The target is a SnoaL-like domain-containing protein from Mycolicibacterium smegmatis.

Target sequence: MTDTPTPRQVLQKLLDGVSAGQWGELAALYAPDTVVEHPLARDHTRMLRGRDTLAAHFDRIAATGLCLTAGAPAFHDVTDPDLVIAEFIYSASASDGRTFDVPACFIWRVEQGLITHARDYLGTLSTP

Starting binder: PSRLEIKVTILLKELKENGATEEQQQEAVKKLKFIFAGDEDYDGDYDPFSILLFIAYLFKAIRKVRASQ

Every structure and outcome here is computed rather than measured, with each effect coming from a comparison of predicted interfaces.

If the binder is edited by I51S, it is predicted to bind the target far less strongly. I51, in the binder's third helix, has no consistent contact with the target, yet with serine there the complex can no longer be modelled with confidence. Lost contacts can't explain this, though isoleucine may help hold the binder's own fold together. The starting sequence remains the working design.

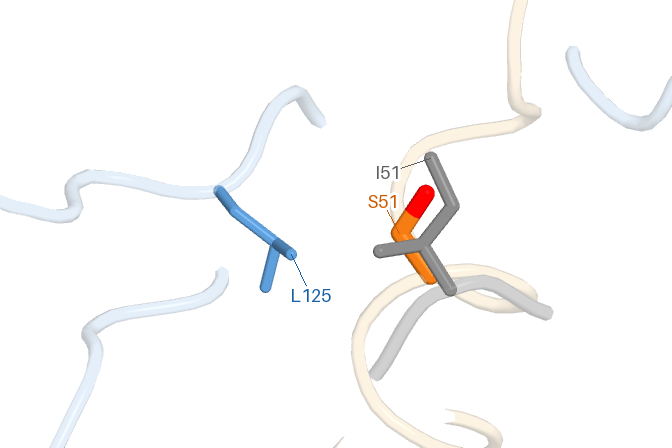
I51S near the target's L125, with the old side chain in gray, the new one in orange and the target residue in blue. Each close-up shows one of several predicted models, with close polar atoms joined by dashes; the text counts only contacts that most of the models share.

As a result of T9S, predicted affinity holds. Neither threonine nor serine at this spot in the binder's first helix stays in touch with the target, so removing a methyl group probably matters little. With nothing gained, the substitution is set aside.

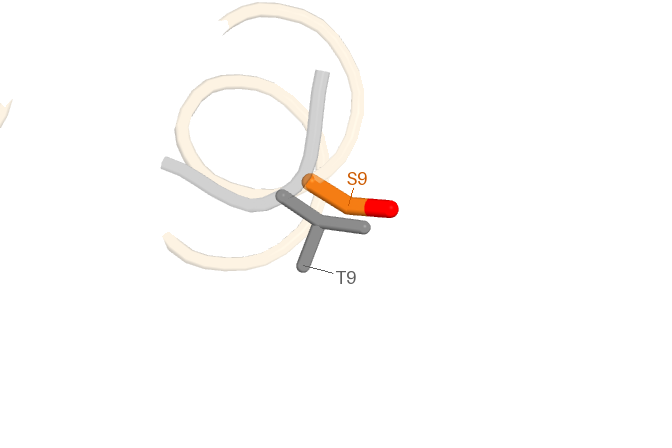
T9S, with no target residue close enough to draw.

With D47R, the binder is expected to grip the target far worse. D47, in the loop before the third helix, rests against the target's A41 and R42 and hydrogen bonds to the backbone of R42. It also sits near the target's negatively charged D43, so a positive charge might look attractive. But arginine keeps none of these contacts, which suggests that the short aspartate's fit outweighs any repulsion. D47 stays.

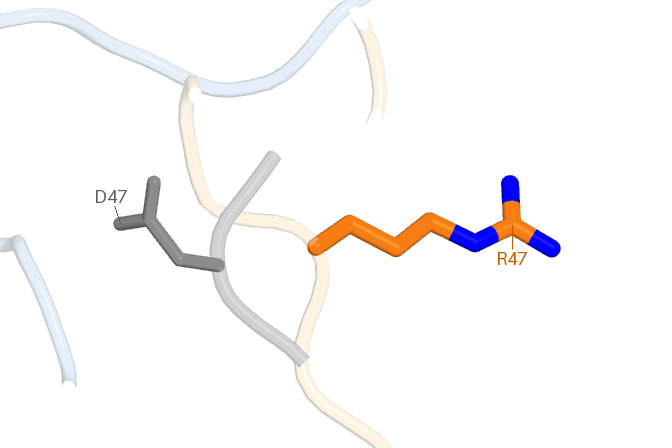
D47R, with the old binder laid onto the new pose and no target residue near enough to show.

Edited by K60L, the binder is predicted to bind less strongly. K60, in the third helix, hydrogen bonds to the backbone of the target's A63. Leucine only grazes target residues A63, T64 and G65, and the binder's F49 loses touch with the target's L68. An oily side chain may be a poor match for the polar backbone here, and the substitution is dropped.

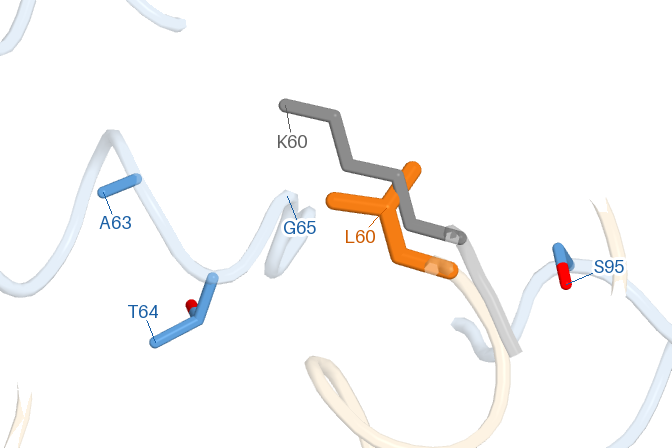
K60L beside the target's A63, T64, G65 and S95.

As a result of Y46P, modelled affinity increases. Tyrosine and proline both just brush the target's R42 from this binder loop, so the contacts don't account for the gain. Proline restricts the backbone, and it may steady the loop that presents neighboring D47. Y46P is carried into the working design.

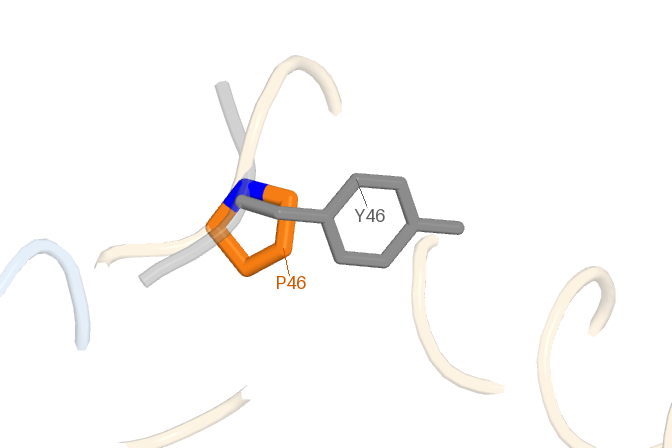
Y46P, with no target residue within drawing distance.

With A37P added, the binder is predicted to grip the target better. A37, in the loop after the second helix, only skims the target's H44, whereas proline settles against both H44 and R60. The backbone of the binder's F34 gains a hydrogen bond to the target's R60, and the binder's A56 picks up the target's A94. The binder's D39 also no longer sits close to the like charge of the target's D43. A better seated loop could explain the gain. The working design now carries both prolines.

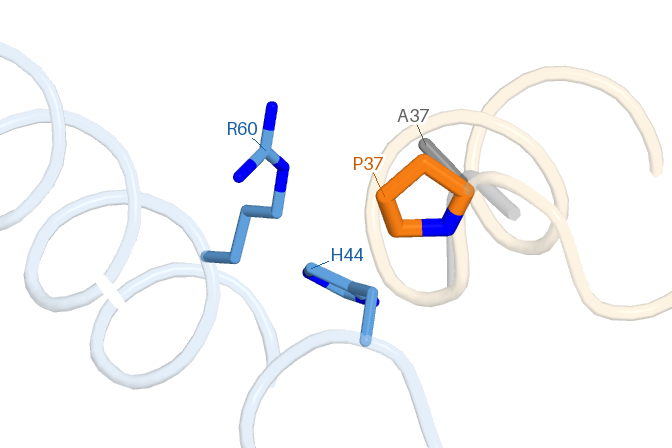
A37P next to the target's H44 and R60.

If A56Y is introduced, the binder is expected to bind less strongly. A56, in the third helix, nestles against the target's T64, L66 and A94. Tyrosine keeps L66, reaches A92 and S93, and even hydrogen bonds to the backbone of S93, but it gives up T64 and A94. The ring is probably too large for the space alanine fills, so the working design keeps A56.

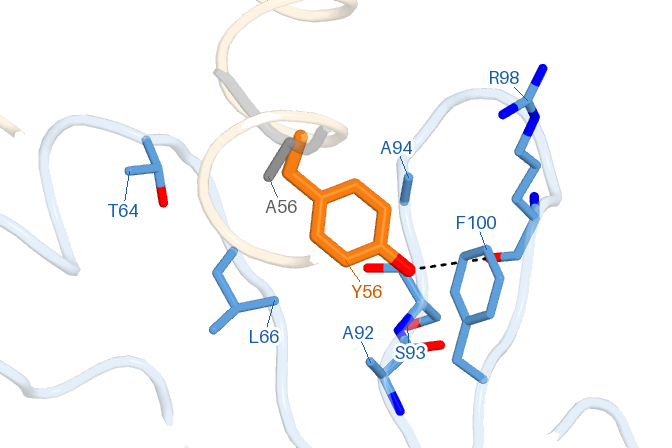
A56Y among the target's T64, L66, A92, S93, A94, R98 and F100.

Following P37I, predicted affinity holds. Isoleucine stays against the target's R60 but lets go of H44. The binder's D39 is again near the target's D43, and the binder's A56 loses A94 while its R63 gains the target's S95. Proline's ring therefore seems dispensable, and a nonpolar side chain big enough to reach R60 may be what counts. P37 is retained.

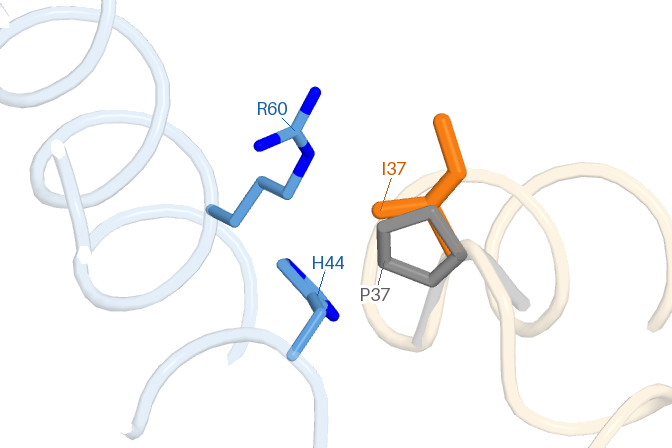
P37I alongside the target's H44 and R60.

With D47S, the modelled grip on the target is worse. Serine removes the like charge near the target's D43, but it loses aspartate's hydrogen bond to the R42 backbone and only grazes target residues L40, A41 and R42. The binder's A56 also slips off A94. As with arginine, easing the repulsion apparently can't make up for aspartate's fit, and D47 stays.

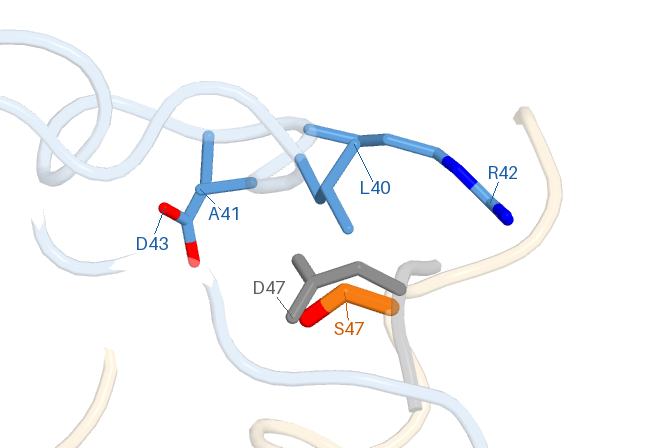
D47S by the target's L40, A41, R42 and D43.

If the binder is edited by I55Y, it is predicted to bind about as strongly. I55, in the third helix, makes only glancing contact with the target's A94, and tyrosine finds no lasting partner. Neighboring A56 loses A94 too, at no evident cost. Position 55 seems peripheral enough to tolerate a ring, but the variant is not kept.

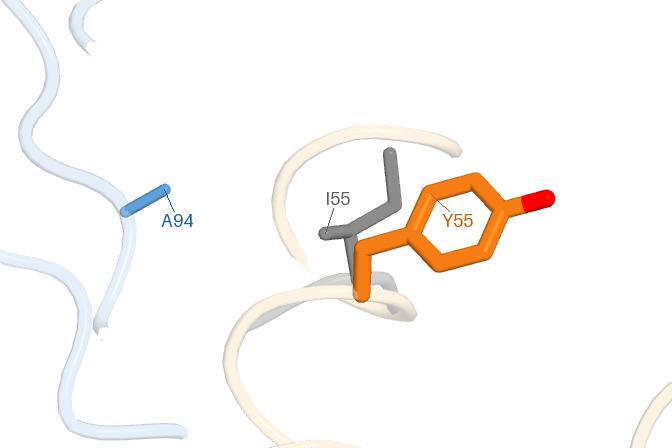
I55Y near the target's A94.

As a result of L52F, computed affinity decreases. L52, in the third helix, lies in a hydrophobic patch formed by the target's L66, A92 and L125. Phenylalanine keeps these and adds the target's F100, while the binder's A56 loses A94. Touching more of the target need not mean fitting it better, and the rigid ring may sit less comfortably than leucine. L52 remains.

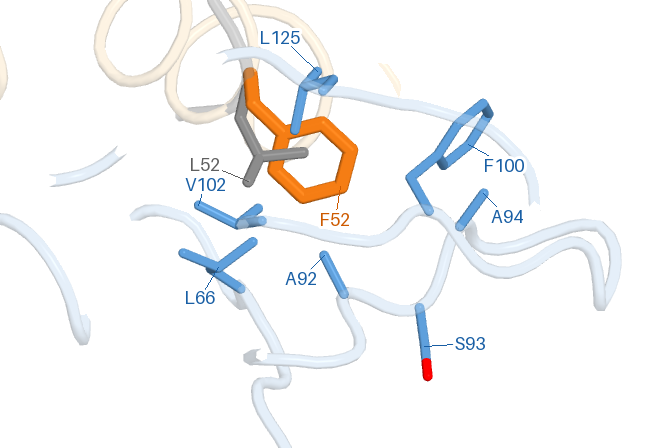
L52F among the target's L66, A92, S93, A94, F100, V102 and L125.

With R3Y, the binder is predicted to grip far worse. R3, in the first helix, lies along the target's R42 and hydrogen bonds to its backbone, while tyrosine holds on to nothing. The binder's R63 gains S95, but its D47 stops resting against R42, F34 loses its hydrogen bond to the target's R60, and A56 leaves A94. Arginine's long reach appears to anchor this side of the interface, so it is kept.

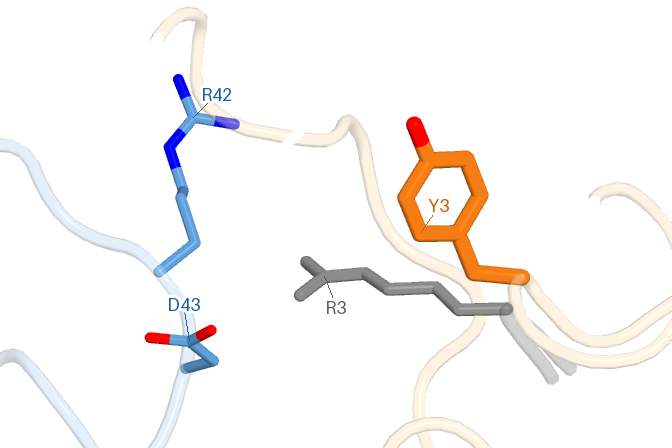
R3Y close to the target's R42 and D43.

Edited by K60Q, the binder is expected to bind about as strongly. Glutamine preserves lysine's hydrogen bond to the backbone of the target's A63, and the binder's K31 now touches A63 and bonds to that backbone too. The binder's R63 gains S95 as A56 loses A94. A positive charge seems unnecessary at position 60, but the working design is unchanged.

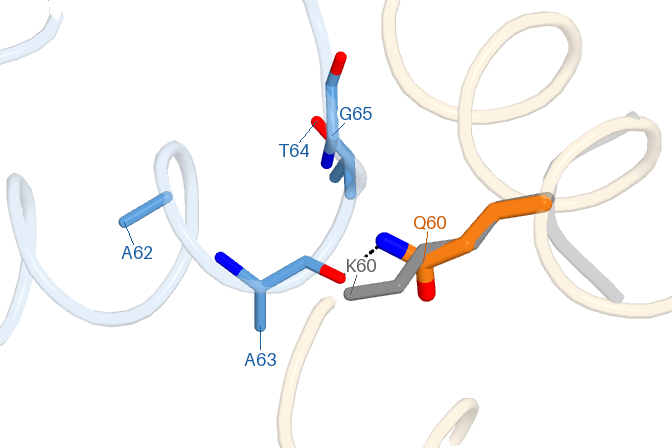
K60Q beside the target's A62, A63, T64 and G65.

After K60S, predicted affinity holds. Serine loses the bond to the target's A63 and only brushes T64, but the binder's K31 again touches A63 and bonds to its backbone. The binder's F59 gains the target's R98, while L53 loses L66 and A56 loses A94. K31 may be covering for the missing bond, a rescue not seen when leucine was tried in the starting design. K60 stays.

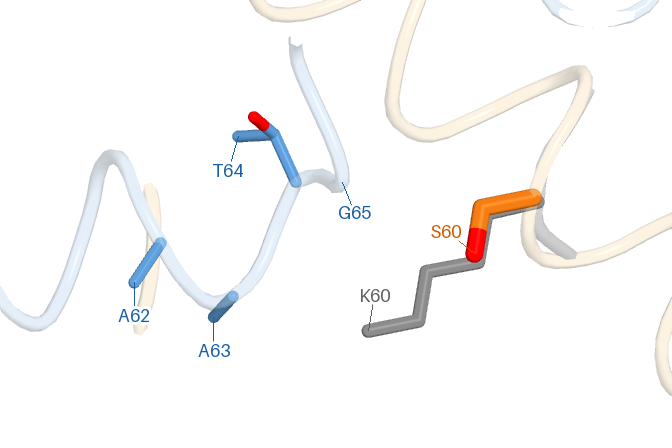
K60S with the target's A62, A63, T64 and G65.

With L53H, the binder is predicted to grip the target far worse. L53, in the third helix, sits against the target's I61, T64 and L66, and histidine touches the same residues. Nearby, the binder's F49 trades the target's L66 for V102. The contacts alone hardly explain so large a drop, but burying a polar ring against a mostly oily surface is likely to be costly. The substitution is discarded.

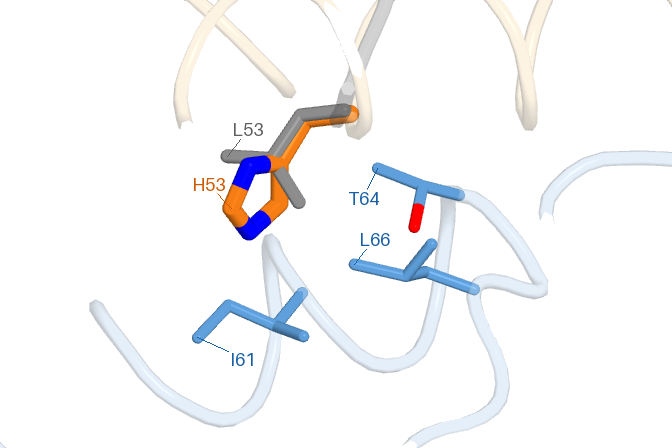
L53H against the target's I61, T64 and L66.

If S50R is introduced, the binder is expected to bind far less strongly. S50, early in the third helix, only grazes the target's D43, whereas arginine presses against it and forms a salt bridge. However, the binder's R3 loses its hydrogen bond to the target's R42 backbone, and A56 loses A94. The bulky newcomer may disturb R3, an anchor apparently worth more than the salt bridge. S50 is retained.

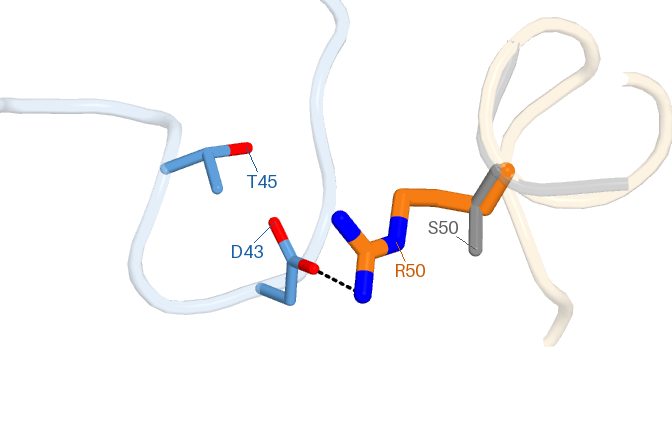
S50R next to the target's D43 and T45.

As a result of L53Q, modelled affinity falls steeply. Glutamine keeps the target's T64 but loses the hydrophobic I61 and L66, while the binder's F49 picks up I61. Together with histidine, this suggests that the site needs a nonpolar side chain, and leucine stays.

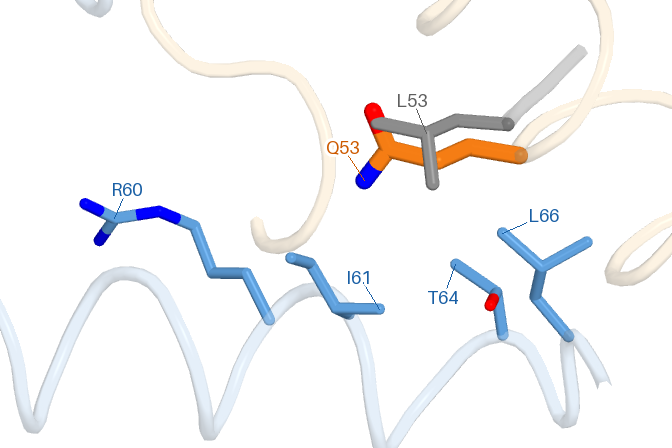
L53Q among the target's R60, I61, T64 and L66.

The best design overall is the starting binder with Y46P and A37P. It is predicted to bind far more strongly than the start, and its interface is modelled with confidence.

Final binder: PSRLEIKVTILLKELKENGATEEQQQEAVKKLKFIFPGDEDYDGDPDPFSILLFIAYLFKAIRKVRASQ

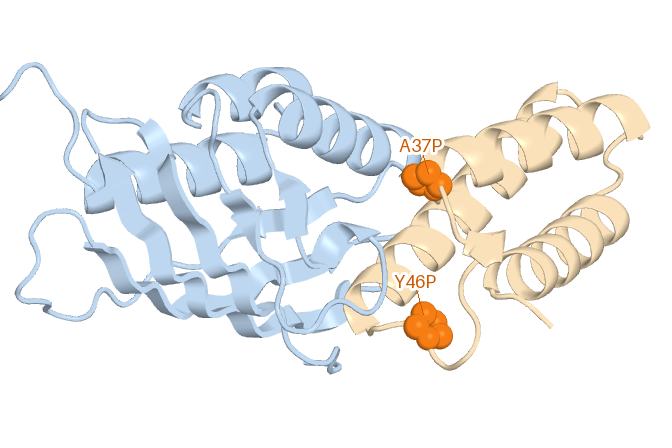
The whole final complex, with the target in pale blue, the binder in pale orange and the side chains changed by A37P and Y46P as orange spheres.

For this target, the predictions favor a closely fitted hydrophobic face on the binder's third helix. That means leucine at 52 against the target's L66, A92 and L125, leucine at 53 against I61, T64 and L66, and a small alanine at 56. Larger rings at 52 and 56 and polar side chains at 53 are best avoided. The binder's F34, I35, Y42, P48, F49, Y57 and F59 also line the interface, though none was varied.

At the polar edge, the predictions favor arginine at binder position 3 and aspartate at 47, both hydrogen bonded to the backbone of the target's R42. Chasing the charge of the target's D43 with arginine at 47 or 50 fares badly, and serine remains the choice at 50. Binder position 60, by the target's A63 backbone, accepts lysine, glutamine or serine, while leucine does worse.

Behind these contacts, the predictions favor proline at binder position 46, proline or isoleucine at 37 against the target's R60, and keeping isoleucine at 51, where serine is damaging even without a direct contact to lose.